The target here is a peptidylprolyl isomerase from Actinopteri, or perhaps one domain of it, and the binder is a nanobody of 120 residues. What makes one version of this nanobody a better partner than another? Both the structures and the effects on binding described here come from a structure prediction model: they are presumably reasonable guesses, not measured results.

Target sequence: MGDPDIPACSPLLYQLQLLDIREKPDPLDLLISDRIRIGNQKRERGNFFFQREEFVMAAQSYCMALHVLTTQTRAGESTRVAEHEEVQECRVKCLNNLAATQMKLEHVDEALLTCQDVLFLDPLNVKALFRKGKLLSDKGEYQEAMETLKKALRLEPSTKVGLRPTLFEYFKIHLCTLVQKSLKGYNGKECLILFNK

Starting nanobody: QVQLQESGGGLVQAGGSLRLSCAASGSILSLYDVGWYRQAPGKQRELLASINLFGSTDYADSVKDRFTISRDNAKNTVYLQINSLKPEDTAVYYCNSRPPYGTRGALDYWGQGTQVTVSS

Residues are numbered sequentially along each chain. How does the starting design sit? It lies across a largely helical surface of the target, touching it with all three of its variable loops, the CDRs. In CDR1, Ile28 rests on the target's Val56 and His107, Leu31 covers Ala59 and Gln60, and Tyr32 hydrogen-bonds to Glu110. In CDR2, Leu53 and Phe54 share Met64 and His67, with Leu53 also reaching Cys63. In CDR3, Tyr101 sits against Leu66 and Leu98, Leu107 meets Leu113, and Thr103 and Arg104 gather around Asp117, with Arg104 also against Phe120. The backbone of Pro100 hydrogen-bonds to His67.

What happens with threonine in place of Ile28 in CDR1 and serine in place of Gly102 in CDR3? This mutant comes out ahead in the prediction, and both substitutions are carried forward. Thr28 makes only light contact with the target's Val56 and His107, so that spot gives something up. Ser102, however, packs on Thr70 and hydrogen-bonds to it through its backbone, while the binder's Val2 and Ser27 both pick up Glu110. The new polar contacts probably outweigh the lost greasy one, though the two substitutions are not separated.

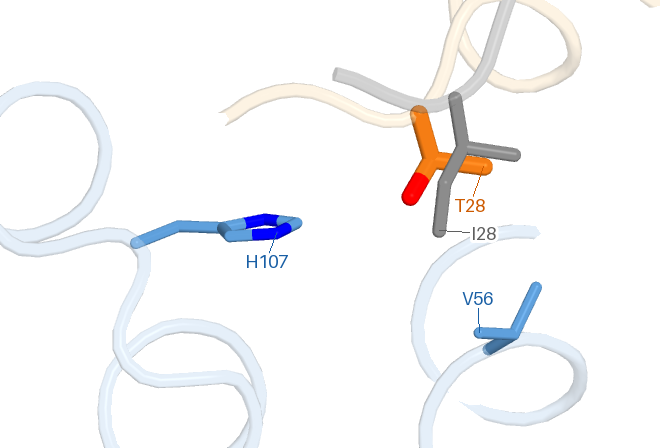
Close-up of threonine in place of Ile28, with the old side chain in gray, the new one in orange, and the target's Val56 and His107 in blue. These views use one predicted model apiece and draw its polar contacts as dashes; the text follows the consensus of the predictions, so the two can differ.

Could a larger ring serve CDR2? Take tryptophan in place of Phe54, together with valine in place of Tyr101 and threonine in place of Gly105 in CDR3. The trio is predicted to destabilize the complex severely, and the parent sequence stands. Phe54 had rested on the target's Met64 and His67, and Tyr101 on Leu66, Thr70 and Leu98; Gly105 had no steady contact. The model no longer places the mutant with confidence, so there are no new contacts to read. Losing the aromatic ring at 101 may contribute, but nothing here isolates it.

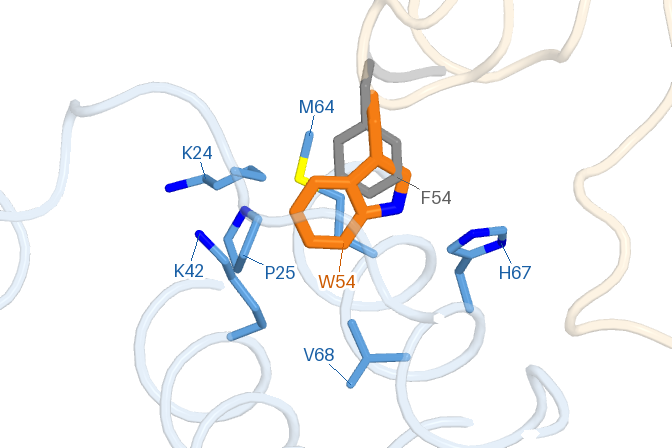
Close-up of tryptophan in place of Phe54, near the target's Lys24, Pro25, Lys42, Met64, His67 and Val68.

What if CDR1 receives serine in place of Gly26 and phenylalanine in place of Leu31, while CDR3 receives isoleucine in place of Tyr109? Predicted affinity is lower, and none of the three is kept. Phe31 actually touches more of the target than leucine did, adding Val56, Cys63 and Leu105 to Ala59 and Gln60. Meanwhile the backbone hydrogen bonds from Pro100 to His67 and from Ser102 to Thr70 disappear, and Ile109 loses the slight contact Tyr109 had. Perhaps the bulkier ring costs more in CDR3 than it earns locally.

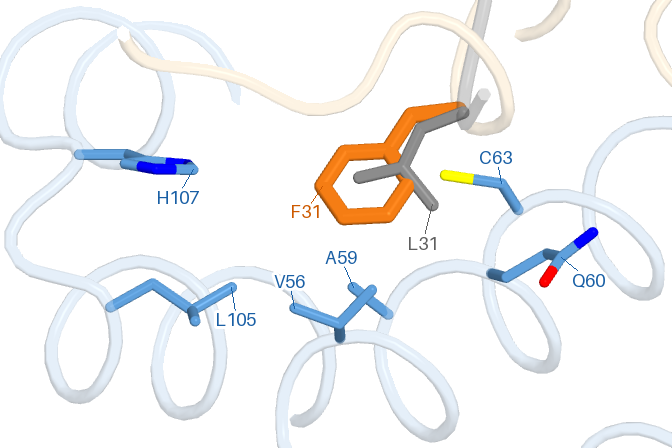
Close-up of phenylalanine in place of Leu31, with the target's Val56, Ala59, Gln60, Cys63, Leu105 and His107.

Does the shape of a greasy side chain matter in CDR2? Try isoleucine in place of Leu53 and leucine in place of Phe54, with valine in place of Ala106 in CDR3. The mutant comes out behind in the prediction, so the parent sequence is unchanged. Ile53 keeps the target's Cys63 and Met64, and Val106 touches Leu113 as lightly as alanine did. Leu54 holds Met64 but lets go of His67, and Ser102 no longer packs on Thr70. A likely factor is the loss of the aromatic ring at 54.

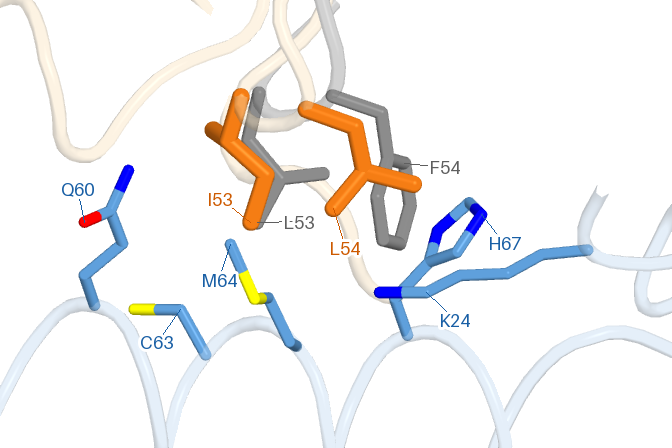
Close-up of isoleucine in place of Leu53 and leucine in place of Phe54, with the target's Lys24, Gln60, Cys63, Met64 and His67.

Now consider tyrosine in place of Gly26 in CDR1, with isoleucine in place of Tyr101 and valine in place of Arg104 in CDR3. How does it fare? This is a large predicted loss, and all three substitutions are dropped. In the parent sequence, Tyr101 packs on the target's Leu66, Thr70 and Leu98, while Arg104 lies against Phe120 and hydrogen-bonds to Asp117 through its backbone. The mutant's placement is too uncertain to show what replaces these. Swapping a glycine for a bulky tyrosine could also hurt, and the blame cannot be divided.

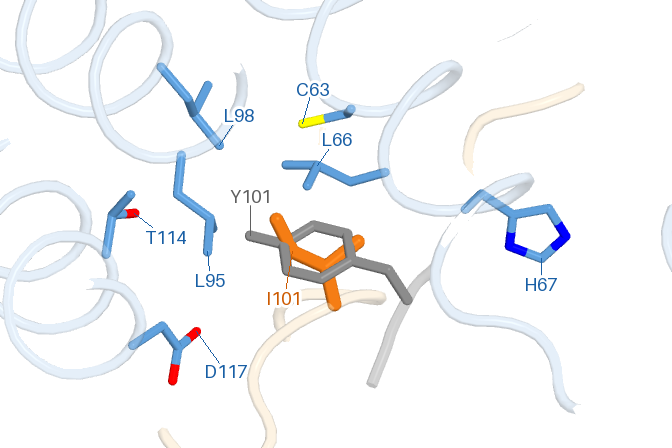
Close-up of isoleucine in place of Tyr101, with the target's Cys63, Leu66, His67, Leu95, Leu98, Thr114 and Asp117.

What do methionine in place of Leu53, phenylalanine in place of Pro99 and leucine in place of Ser102 do together? They are predicted to stabilize the complex, and all three join the parent sequence. Met53 keeps the target's Cys63 and Met64. Phe99 packs on Cys63 and Leu98, where proline had no steady contact. Leu102 trades Thr70 for Asp117. The whole binder shifts, and Tyr101 gains Cys63, His67 and a backbone hydrogen bond to Arg91, although Pro100 loses its bond to His67. The added greasy surface in CDR3 plausibly helps.

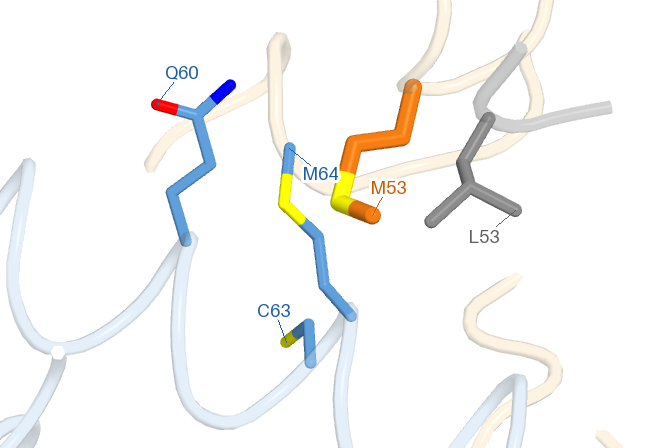
Close-up of methionine in place of Leu53, with the target's Gln60, Cys63 and Met64.

Next, phenylalanine in place of Leu29 in CDR1 and tyrosine in place of Phe54 in CDR2: what changes? The pair brings a predicted gain, and both are carried forward. Position 29 has no steady target contact before or after. Tyr54 keeps the target's Met64 and His67 and adds Lys24, Pro25, Asp26 and Pro27. Nearby, Asn52 and Ser56 now hydrogen-bond to Asp26, although Met53 loses Cys63 and Tyr32 no longer packs on Glu110. Tyrosine, both aromatic and polar, seems to suit this mixed patch, though Phe29 might also play a part.

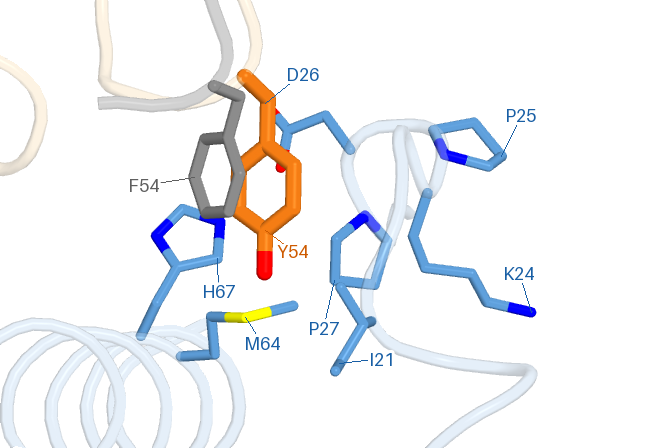
Close-up of tyrosine in place of Phe54, with the target's Ile21, Lys24, Pro25, Asp26, Pro27, Met64 and His67.

Can CDR3 accept more polarity, with histidine in place of Phe99 and serine in place of Tyr109? Binding is predicted to be sharply diminished, and the parent sequence keeps both aromatics. Phe99 had packed on the target's Cys63 and Leu98, while Tyr109 only grazed Glu110. No reliable contacts emerge for the mutant. Histidine's greater polarity may fit poorly beside Leu98, but the serine changes at the same time.

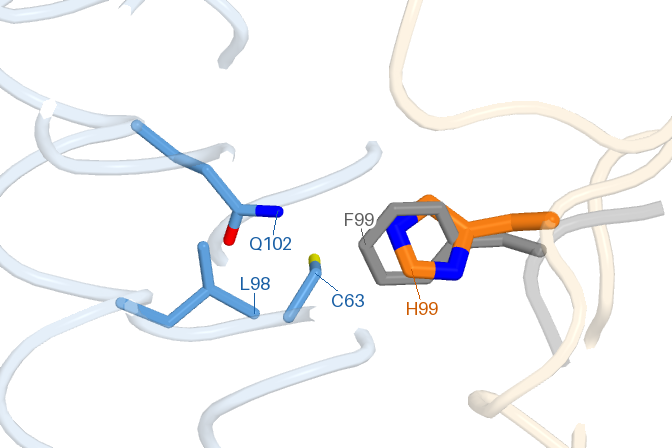
Close-up of histidine in place of Phe99, with the target's Cys63, Leu98 and Gln102.

What about a positive charge in CDR2: arginine in place of Tyr54, with valine in place of Leu107 in CDR3? The mutant falls far behind in the prediction, and neither substitution stays. Of Tyr54's six target partners, Arg54 retains only Lys24, and it also lies near Lys42. The hydrogen bonds from Asn52 and Ser56 to Asp26 vanish. Val107 keeps Leu113 but loses Glu110. Repulsion between like charges is a reasonable suspect.

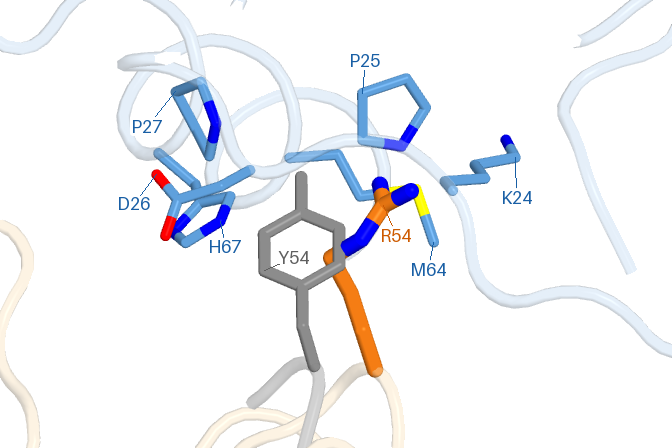
Close-up of arginine in place of Tyr54, with the target's Lys24, Pro25, Asp26, Pro27, Met64 and His67.

Suppose glycine takes the place of Thr28 in CDR1, while asparagine replaces Tyr101 and valine replaces Thr103 in CDR3. Does the interface hold? Predicted affinity is much lower, and the parent sequence remains. Asn101 barely meets the target's Asp117, having left Cys63, Leu66 and His67. Val103 still packs on Asp117 and Phe120, but the hydrogen bonds Thr103 made to Arg91 and Asp117 are gone. The binder shifts, and Met53 swaps Met64 for Gln60 and Cys63. Losing an aromatic ring and a hydroxyl together probably hurts.

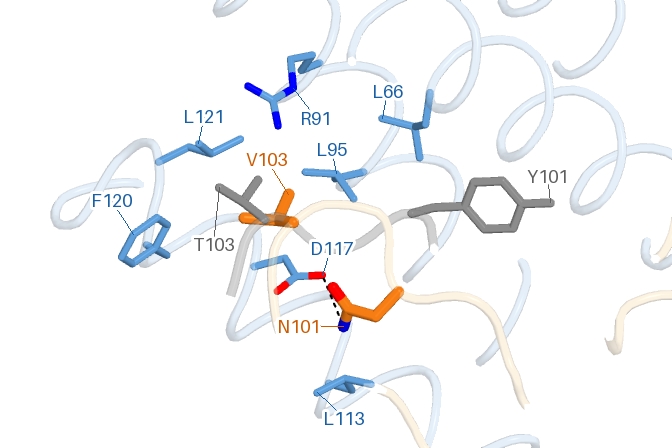
Close-up of valine in place of Thr103 and asparagine in place of Tyr101, with the target's Leu66, Arg91, Leu95, Leu113, Asp117, Phe120 and Leu121.

How do three small adjustments fare: glycine in place of Ser27 in CDR1, asparagine in place of Ser56 in CDR2, and tyrosine in place of Phe99 in CDR3? They are predicted to destabilize the complex strongly, and none is kept. Ser56 had packed on and hydrogen-bonded to the target's Asp26, Phe99 had covered Cys63 and Leu98, and Ser27 made only light contact. With no confident placement of the mutant, the contacts cannot say which change matters most.

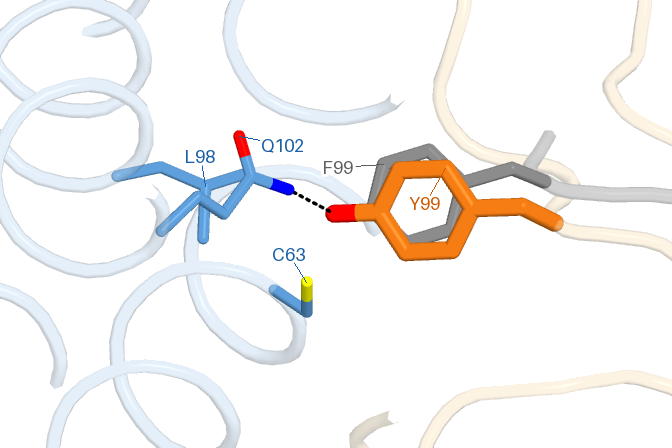
Close-up of tyrosine in place of Phe99, with the target's Cys63, Leu98 and Gln102.

Would leucine in place of Thr103 and alanine in place of Leu107, both in CDR3, improve the greasy contacts? The mutant comes out behind in the prediction, and the parent sequence holds. Leu103 packs on the target's Arg91, Asp117 and Leu121 and keeps its backbone hydrogen bond to Asp117, but it loses Phe120 and the side chain's hydrogen bonds. Ala107 barely reaches Glu110 and Leu113. The shorter side chain at 107 and the missing hydroxyl at 103 are both plausible causes.

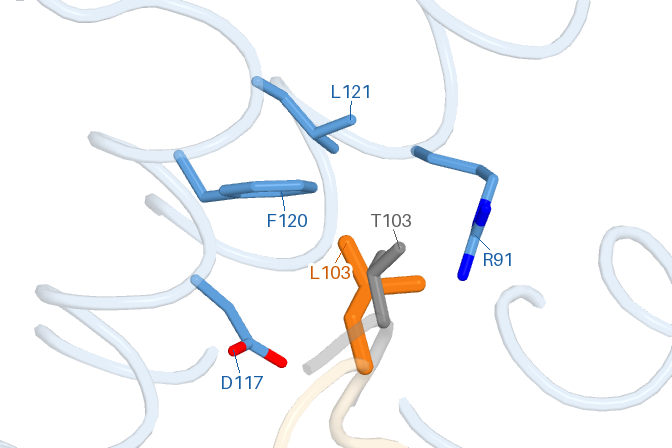
Close-up of leucine in place of Thr103, with the target's Arg91, Asp117, Phe120 and Leu121.

Does arginine in place of Tyr54 do better when glutamine takes the place of Leu107? No: this is another large predicted loss, and both substitutions are set aside. Arg54 again keeps only the target's Lys24, and the bonds from Asn52 and Ser56 to Asp26 are again absent. Gln107 holds Leu113 but not Glu110, and Tyr101 leaves His67. The shared arginine fits the idea of an ill-placed positive charge, although position 107 changes both times.

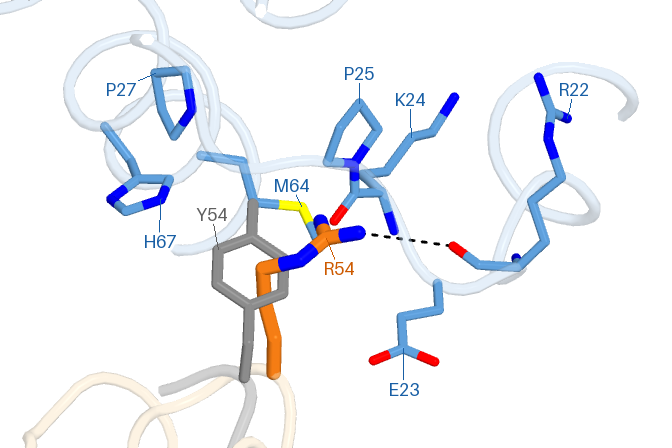
Close-up of arginine in place of Tyr54, with the target's Arg22, Glu23, Lys24, Pro25, Pro27, Met64 and His67.

Can larger rings in CDR1 earn their place, with tryptophan in place of Ser27 and histidine in place of Thr28? Binding is predicted to weaken greatly, so the parent sequence continues as before. Locally there are gains: Trp27 packs on the target's His107, His28 on Val56, and Tyr109 hydrogen-bonds to Glu110. Yet in CDR2, Asn52 loses its bond to Asp26, and Tyr54 loses Asp26 and Pro27. Extra bulk in CDR1 may disturb that far edge.

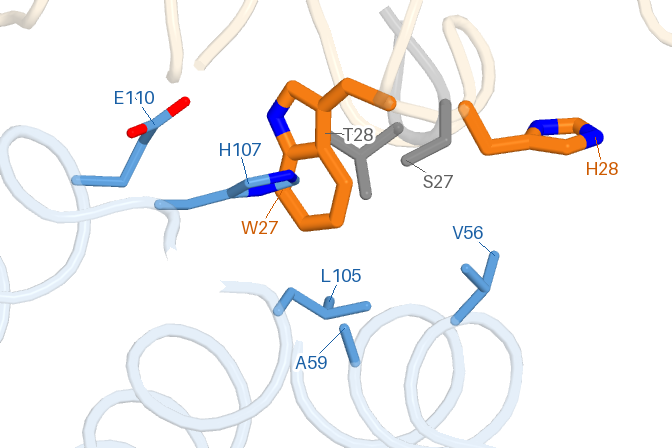
Close-up of tryptophan in place of Ser27 and histidine in place of Thr28, with the target's Val56, Ala59, Leu105, His107 and Glu110.

What if phenylalanine returns in place of Tyr54, alongside histidine in place of Tyr101? The prediction shows a heavy loss, and neither is adopted. Phe54 touches the target's Cys63 and Met64 but none of the Lys24 to Pro27 stretch. His101 turns to Leu113 and hydrogen-bonds to Asp117, abandoning Cys63, Leu66 and His67. The binder shifts and Asn52 loses Asp26. The missing hydroxyl at 54 may matter, but the change at 101 clouds the reading.

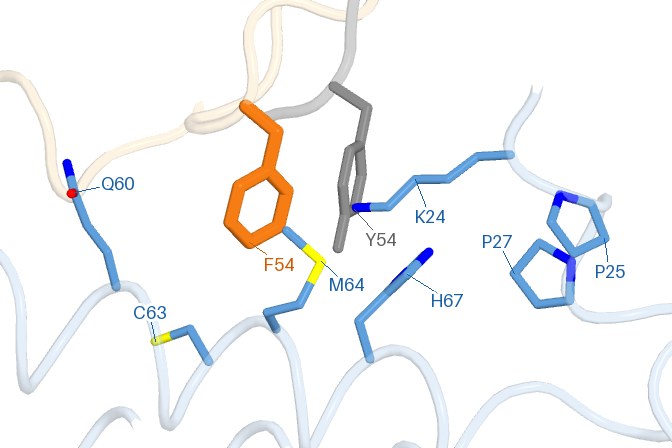
Close-up of phenylalanine in place of Tyr54, with the target's Lys24, Pro25, Pro27, Gln60, Cys63, Met64 and His67.

And with Tyr101 left alone, what do isoleucine in place of Met53, phenylalanine in place of Tyr54 and serine in place of Leu102 do? Predicted affinity again drops far, and the parent sequence is retained. Phe54 keeps the target's Met64 and His67 but misses the Lys24 to Pro27 stretch, and Asn52 and Ser56 lose Asp26. Ser102 only grazes Leu113 and Asp117, where Leu102 had packed firmly. New contacts from Tyr32 and Phe99 to Glu110 do not compensate, perhaps because serine offers so little greasy surface.

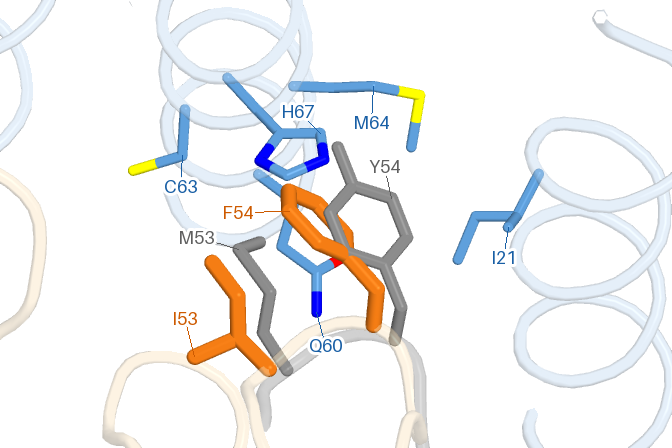
Close-up of phenylalanine in place of Tyr54 and isoleucine in place of Met53, with the old binder laid onto the new pose beside the target's Ile21, Gln60, Cys63, Met64 and His67.

So the best design overall is the parent sequence as it stands after tyrosine enters at position 54. It carries Thr28, Phe29, Met53, Tyr54, Phe99 and Leu102, and it shows a large predicted gain over the starting nanobody.

Final nanobody: QVQLQESGGGLVQAGGSLRLSCAASGSTFSLYDVGWYRQAPGKQRELLASINMYGSTDYADSVKDRFTISRDNAKNTVYLQINSLKPEDTAVYYCNSRFPYLTRGALDYWGQGTQVTVSS

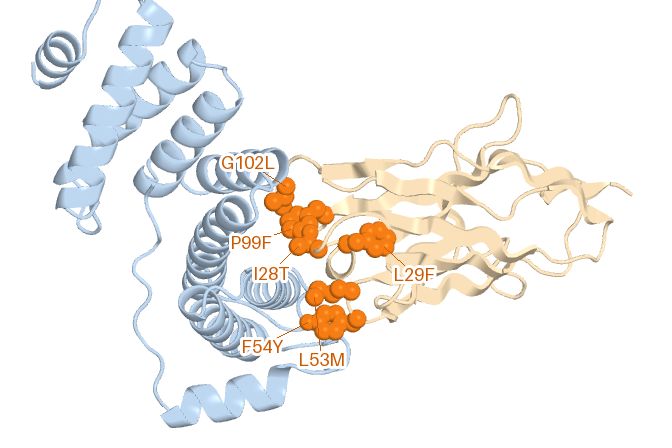
The whole final complex, with the target in pale blue, the binder in pale orange, and the side chains that differ from the start as orange spheres.

What, then, does this target want from a binder? The predictions favor tyrosine at 54, where an aromatic ring with a polar tip spans Met64, His67 and the Lys24 to Pro27 loop, with Asn52 and Ser56 holding Asp26 beside it. Arginine there fares badly both times, close to the target's lysines. They favor aromatics at 99 and 101 against Cys63, Leu66 and Leu98: phenylalanine at 99, and tyrosine at 101, where every replacement tried loses heavily, though always in company. Leucine suits 102 and 107, and threonine suits 103, where it both packs and hydrogen-bonds. In CDR1, modest side chains such as Thr28 and Leu31 do better than the bulkier ones tried. What should be avoided is extra charge near Lys24, lost greasy surface in CDR3, and local bulk that costs contacts elsewhere. Since most substitutions were tested in groups, these remain leanings rather than rules.